# Reshaping a minibinder for an HPF/RaiA family protein

Our target was an HPF/RaiA family ribosome-associated protein from Thermomonosporaceae.

Target sequence: MPGTVPEQFDIQVTATTDVAQDDVRRAHEIVTRVLAHAPRPVLHVSVTLSVHHDPAVPRPNLVSLRVDLNGVPVNAHAAAASMQEAIGLAGTRLRARMESSVQRRDTFRKTPRHAGTTGKGDRR

Starting binder: GEITIPISKSFIQYFLHAANIILGPPLAAVEAGDEAADAEARENIAEFLEDNDDESMQEIRALLRSGEVTVRDLVRALRENADEDELTIPLN

The two are predicted to dock like this:
């Protein structure tokens, strides 16, 4: 096996309608892979998969990812025509938001205004 | 002021369902009028709608982005209009 440690995260997956088990496993796998590169400890992950059963709705598959990145909430959401697409998009968004949170280094800690510790010199 | 958006009850019900899932625990703070929670919720809902091709959904996205519609008012309007084929939302 590669050095992947997929069970090191506290991941809760909730499927709220007729979501296939293969999709639950796929969501778990994608989230684990994305968070394997997390820059801070992952304290909790909540994954919600839902299908809205209305044929008039073109993107009925919903995915919500909520991550507690050492006290910093990092969330990503997606809707798509298939659950596989929704999971992939949510994973892509999670990675992007996780990377964005890193660029605000030290501004998160303890200050309610995200000010004071880094000044204007941060790159982003 | 108010805005009325033509949108089917199917899409209203879908949007309400999606909003409950997207917001999750923070929904209570949004409903209580917490401005910081509303601003964060607005960003999350706007991101969710980014890929939606529906013209009415994109109009709602723009109103959220401009601050003309709050998430609190949007969620209330979705619930109140769940059986209608239009959505009337207070303007901020």

None of these binders was made or tested in a laboratory, so every structure and binding effect is a prediction.

## Helices 1 and 3 and their neighbors

Let's begin with Ile7→Leu, in the binder loop just before helix 1. The isoleucine had no lasting contact with the target. Predicted affinity rose, and this candidate became the baseline, the best design so far and the one on which further mutations were made. Leucine found no steady partner either, and binder Leu23 lost its backbone hydrogen bond to target Arg66, so the contacts didn't explain the gain.

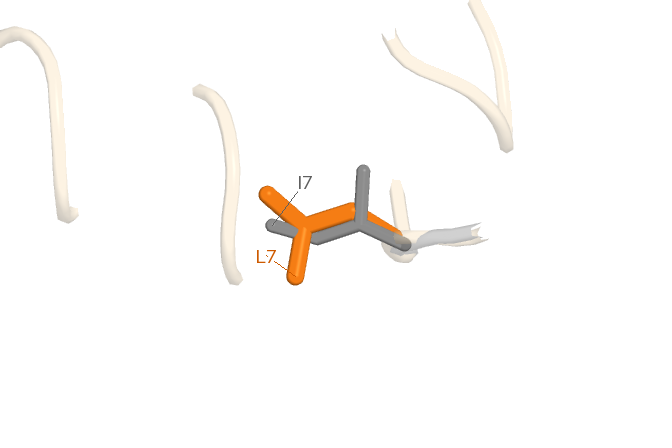
Ile7→Leu, with the old binder overlaid on the new pose, the old side chain gray and the new one orange; target residues, blue in the close-ups, are too distant to appear here. These views use one predicted model apiece and draw its polar contacts as dashes; the description keeps to bonds found in a majority of the models.

Over in helix 3, Phe48→Tyr added a hydroxyl to a ring that rested against target Leu62, Ala78 and Ala79. Predicted binding was far weaker, and the baseline stood. The tyrosine could not be placed with confidence, so we can only infer that this nonpolar patch had no room or hydrogen-bonding partner for the hydroxyl.

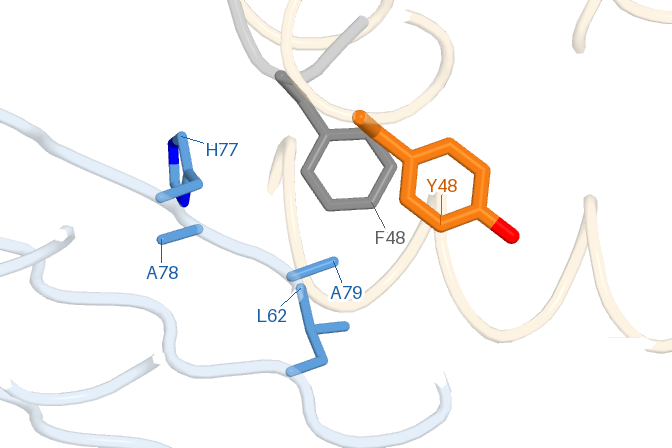
Phe48→Tyr, with target Leu62, His77, Ala78 and Ala79.

Now consider Tyr14→Thr, in helix 1. The tyrosine lay against target His52, Val57 and Leu62 and hydrogen-bonded to the backbone of Arg59. By the score, this candidate was far inferior. Threonine still touched His52 and Val57, but lost Leu62 and the hydrogen bond. Binder Ile21 picked up contact with Leu62, while binder His17 stopped packing against His52. The short side chain probably couldn't span the space that tyrosine had filled.

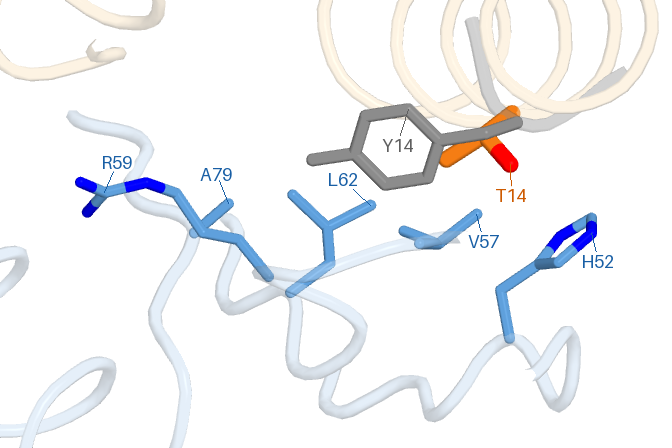
Tyr14→Thr, with target His52, Val57, Arg59 and Leu62.

Phe48→Ile + Arg61→Met replaced the ring that sat on target Leu62, Ala78 and Ala79, along with a helix 4 arginine that had no steady partner. Predicted affinity was about level, and neither mutation was kept. Ile48 touched target His77, Ala78 and Ala79, Met61 stayed unengaged, and binder Leu23 regained its backbone bond to target Arg66. Set beside the tyrosine result, this suggested that position 48 needed nonpolar character more than a ring, though isoleucine was never tried alone.

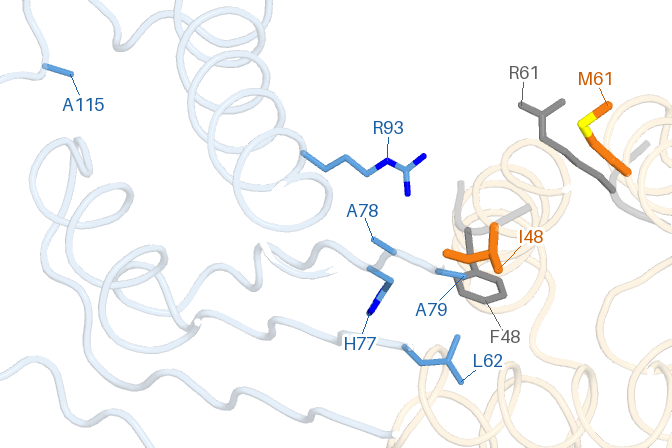
Phe48→Ile + Arg61→Met, with target residues including Leu62, His77, Ala78 and Ala79.

Back in helix 1, Phe11→Arg put a charge where a ring had leaned on target Val57 and Pro58. Predicted affinity fell sharply. Arginine only grazed target Ala56 and Pro58, and binder Ser10 lost its hydrogen bond to target Asp54. That stretch of target loop offered a nonpolar surface, which a flat ring presumably covered better than a flexible, charged chain.

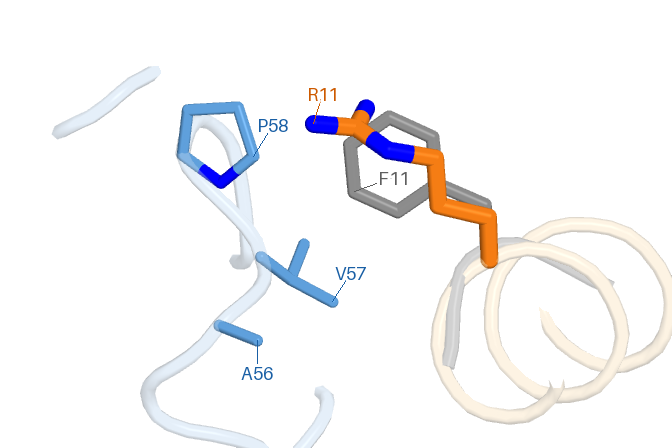
Phe11→Arg beside target Ala56, Val57 and Pro58.

At the end of the same helix, Leu23→Met changed a residue that only brushed target Arg66. This candidate was expected to be a weaker binder, so leucine stayed. Methionine made no stable contact. Meanwhile, Arg66 lost its hydrogen bond to the backbone of binder Ile22 and its packing with binder Pro26, and binder Phe48 came away from target Ala78. Perhaps the branched leucine had helped hold its neighbors in position.

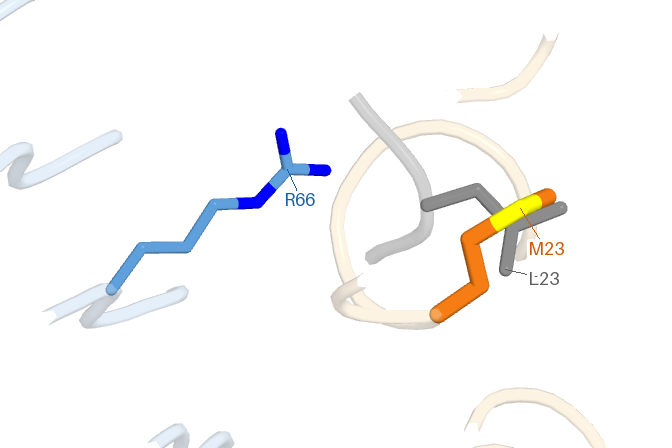
Leu23→Met beside target Arg66.

Asn52→Gln lengthened a side chain in the loop after helix 3, where asparagine had made glancing contact with target Arg59. Predicted binding was far stronger, and this became the baseline. Glutamine itself merely skimmed target Ala79, but notice what happened around it. Binder Asn44 gained a hydrogen bond to target His77, and binder Glu47 and Asp51 bonded to the target backbone at His77 and Ala79, respectively. Although binder Phe48 lost contact with target Ala78, the extra methylene may have let helix 3 settle more favorably along that strand.

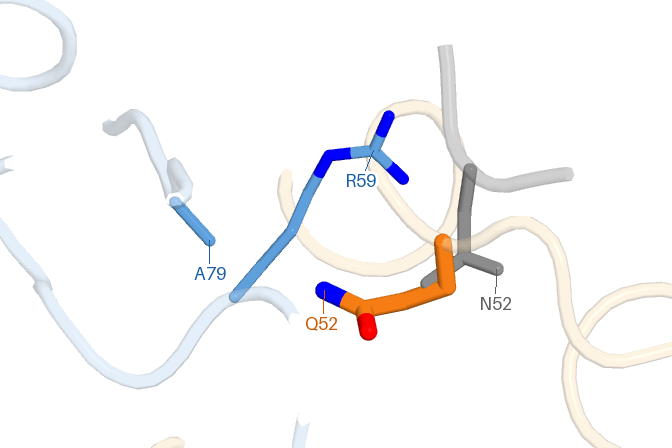
Asn52→Gln, with target Arg59 and Ala79.

What about Ala18→Asn, in helix 1, where a small methyl group sat against target Leu62? Predicted affinity fell steeply, and the candidate was set aside. Asparagine kept the Leu62 contact and hydrogen-bonded to target Ser50, while binder His17 lost its own bond to that serine. Binder Tyr14 switched its hydrogen bond from the backbone of target Arg59 to that of Pro60, and binder Ile22 lost its backbone bond to target Arg66. The new bond apparently came at the expense of the existing network.

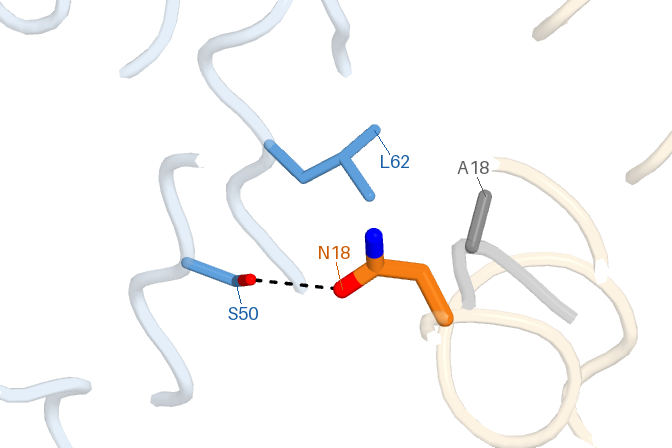
Ala18→Asn, with target Ser50 and Leu62.

## Strand 1, the helix 4 region and the end of helix 1

Pro6→Lys + Arg65→Met changed the binder's first strand and helix 4 together. Neither original residue had a steady hold on the target. Predicted binding was essentially unchanged, and the pair was dropped. The replacements made no lasting contacts either, so moving a positive charge between these sites probably mattered little to the interface.

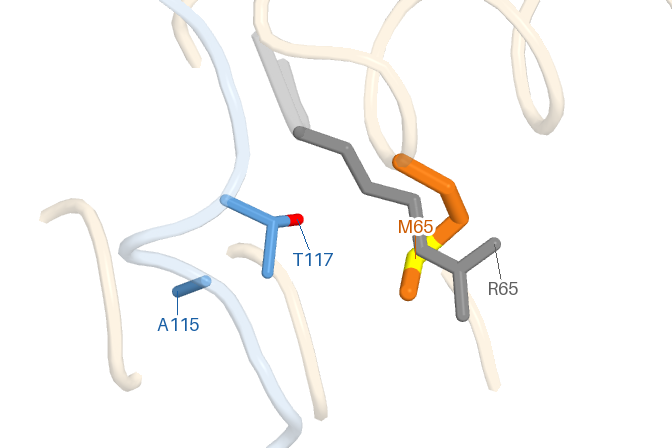
Arg65→Met, with target Ala115 and Thr117.

Glu68→Lys reversed a charge in a binder loop, where the glutamate had no regular target partner. By the score, the candidate was comparable to the baseline, which stayed in place. Lysine was just as unattached, suggesting that the target had little preference for either charge here.

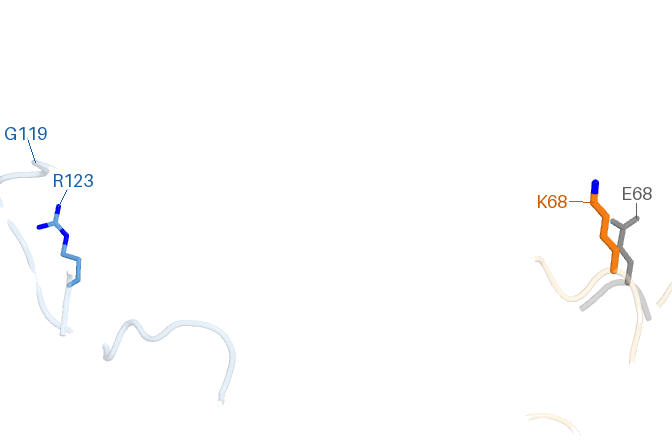
Glu68→Lys, with target Gly119 and Arg123.

In helix 4, Glu59→Asn replaced another glutamate with no persistent target contact. Predicted affinity held about steady, and the mutation wasn't retained. The shorter, neutral amide found no partner, so there seemed to be no interaction gained or lost.

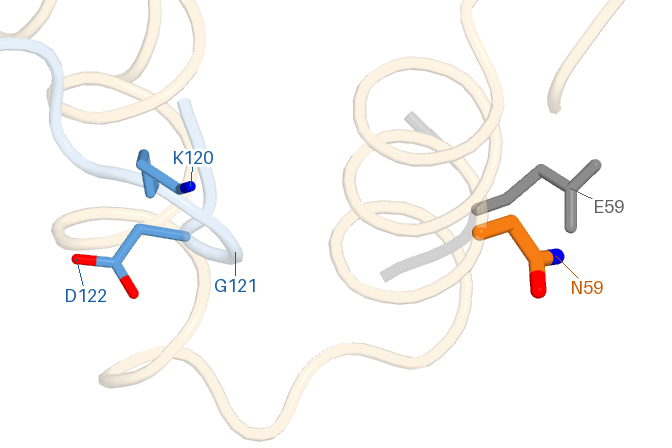
Glu59→Asn, with target Lys120, Gly121 and Asp122.

Ile22→Asn took us to the end of helix 1, where isoleucine packed against target His77 and used its backbone to hydrogen-bond to target Arg66. The candidate was expected to bind about as well as the baseline, and isoleucine remained. Asparagine kept the His77 contact but lost the bond. Elsewhere, binder Tyr14 gained packing against target Arg59, and binder His17 gained a hydrogen bond to target His52 and contact with Leu62. Those gains may have offset the loss.

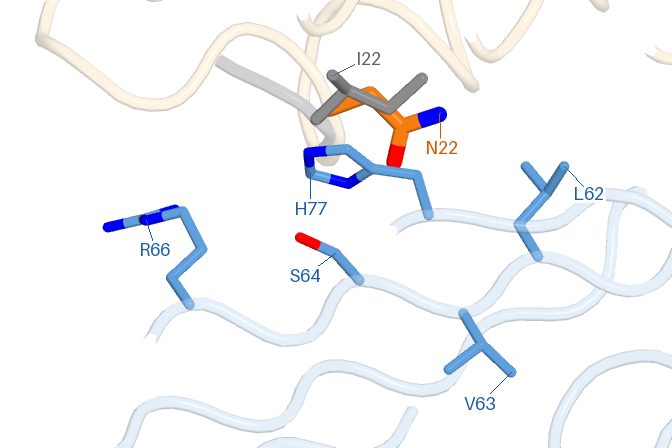
Ile22→Asn, with target Leu62, Ser64, Arg66 and His77.

Glu59→Tyr put a large aromatic side chain in place of that unengaged helix 4 glutamate. Predicted binding stayed much the same, and the baseline was unchanged. Like asparagine before it, tyrosine formed no steady contact, so neither size nor charge appeared to matter much at this position.

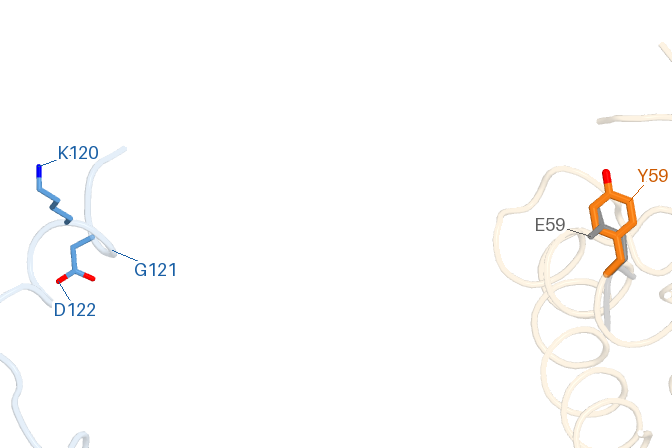
Glu59→Tyr, with target Lys120, Gly121 and Asp122.

## Around target Arg59, Leu62 and Arg66

With Tyr14→His, we exchanged one ring for another. In this baseline, tyrosine touched target His52 and Val57 and hydrogen-bonded to the Arg59 backbone. The candidate was inferior by the score. Histidine lay against target Val57 and Pro60, without the His52 contact or the backbone bond. Binder Asn44 also lost its hydrogen bond to target His77, and binder Asp53 its salt bridge to Arg59. Recall threonine: both substitutions pointed to the value of tyrosine's long reach and terminal hydroxyl.

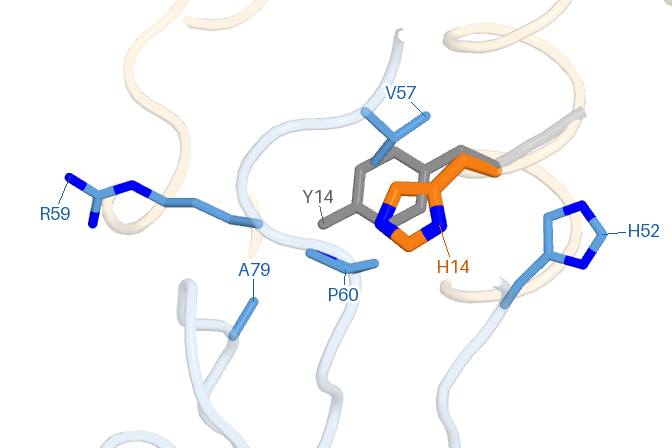
Tyr14→His, with target His52, Val57, Arg59 and Pro60.

Ala18→Asn + Pro26→Ser changed the alanine resting on target Leu62 and a helix 2 proline that, by then, had no steady target contact. Predicted affinity rose, and both mutations entered the baseline. Asn18 packed against Leu62, this time without bonding to target Ser50. Ser26 lightly touched target Arg66, binder Pro25 gained packing on that arginine, and binder Tyr14 gained packing on target Arg59.

Remember that Ala18→Asn alone had been far inferior by the score on this very baseline. Replacing the rigid proline may have let the binder accommodate asparagine while keeping its hydrogen bonds. But Pro26→Ser was never tried alone, so we couldn't tell whether asparagine helped or was merely tolerated.

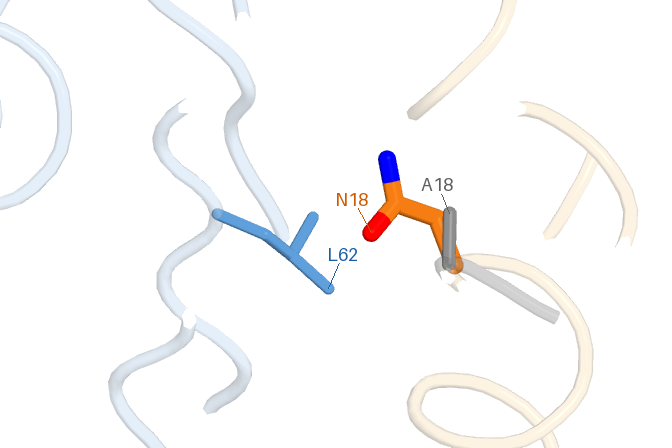
The Ala18→Asn mutation of this pair, beside target Leu62.

Asp51→Val altered helix 3. The aspartate formed a salt bridge with target Arg93, packed against target Ala79 and hydrogen-bonded to its backbone, while its own backbone bonded to target Arg59. This candidate was expected to be a far weaker binder. Valine preserved only the bond to Arg59, as we might anticipate for a side chain with neither charge nor hydrogen-bonding groups. Binder Glu47 and Phe48 also lost their packing on target His77 and Leu62, respectively, suggesting that the carboxylate had helped seat the helix.

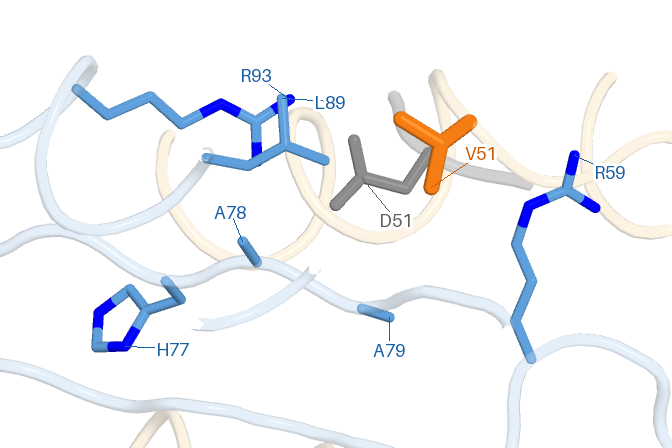
Asp51→Val, with target residues including Arg59, His77, Ala79 and Arg93.

## The start of helix 4 and strand 1

Glu55→Pro came at the beginning of binder helix 4, where glutamate had no sustained contact with the target. Predicted affinity hardly moved, and glutamate stayed. Proline made no steady contact either. It often disrupts the middle of a helix but fits readily in the first turn, which may explain why it was tolerated.

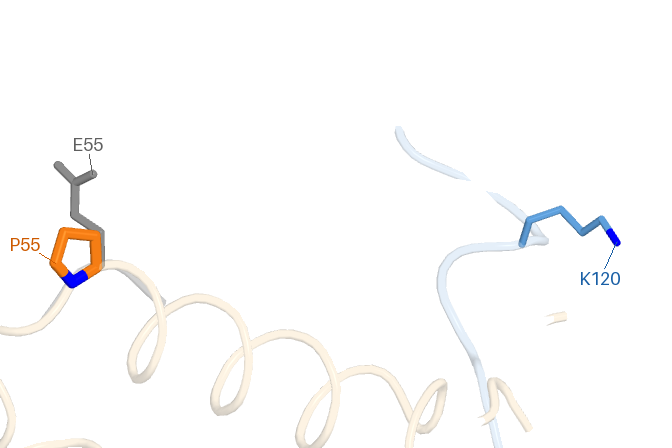
Glu55→Pro, with target Lys120.

Ile3→Asn put a polar residue in the binder's first strand, replacing an isoleucine with no stable target partner. The candidate roughly tied the baseline by the score and wasn't adopted. Asn3 remained unengaged, and although binder Asn44 gained a hydrogen bond to target Arg97, that brought no clear predicted benefit.

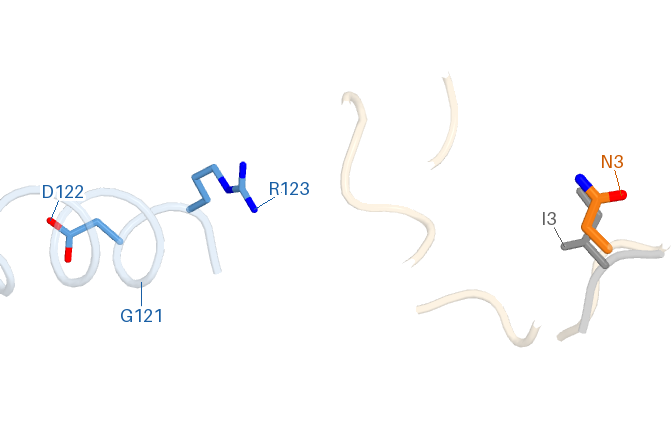
Ile3→Asn, with target Gly121, Asp122 and Arg123.

## The whole interface

The best design overall carried Ile7→Leu + Ala18→Asn + Pro26→Ser + Asn52→Gln. Its predicted binding was far stronger than that of the starting binder, and its interface was modelled with confidence.

Final binder: GEITIPLSKSFIQYFLHNANIILGPSLAAVEAGDEAADAEARENIAEFLEDQDDESMQEIRALLRSGEVTVRDLVRALRENADEDELTIPLN

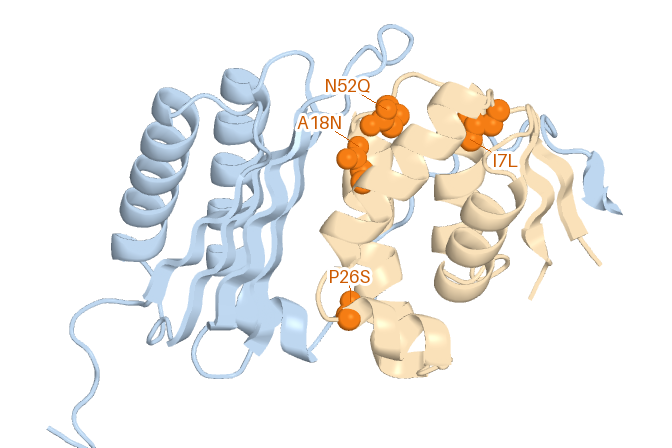
The final complex, with the target pale blue, the binder pale orange and the side chains that differ from the start shown as orange spheres.

So what did this target want from a binder? Along helix 1, the predictions favored a nonpolar ring at position 11 against target Pro58, and tyrosine at 14 to cover target His52 and Val57 while reaching the Arg59 backbone. Leucine was preferred to methionine at 23. Binder Ser10 and His17 supplied hydrogen bonds and Ile21 supplied packing, though these were never varied. Position 22, against target His77, accepted either isoleucine or asparagine.

Along helix 3, the predictions favored a nonpolar side chain at 48, aspartate at 51 and glutamine just beyond at 52. Acidic binder residues met the target's arginines: Glu47 paired with Arg97, Glu50 and Asp51 with Arg93, and Asp53 with Arg59. Most mutations at positions without target contacts made little difference, with leucine at 7 an unexplained exception, and serine at 26 was favored in combination with asparagine at 18.

As for what to avoid in the binder, the predictions argued against arginine at 11, shorter side chains at 14, a hydroxyl on the ring at 48, a nonpolar replacement for the carboxylate at 51, and asparagine at 18 while proline remained at 26.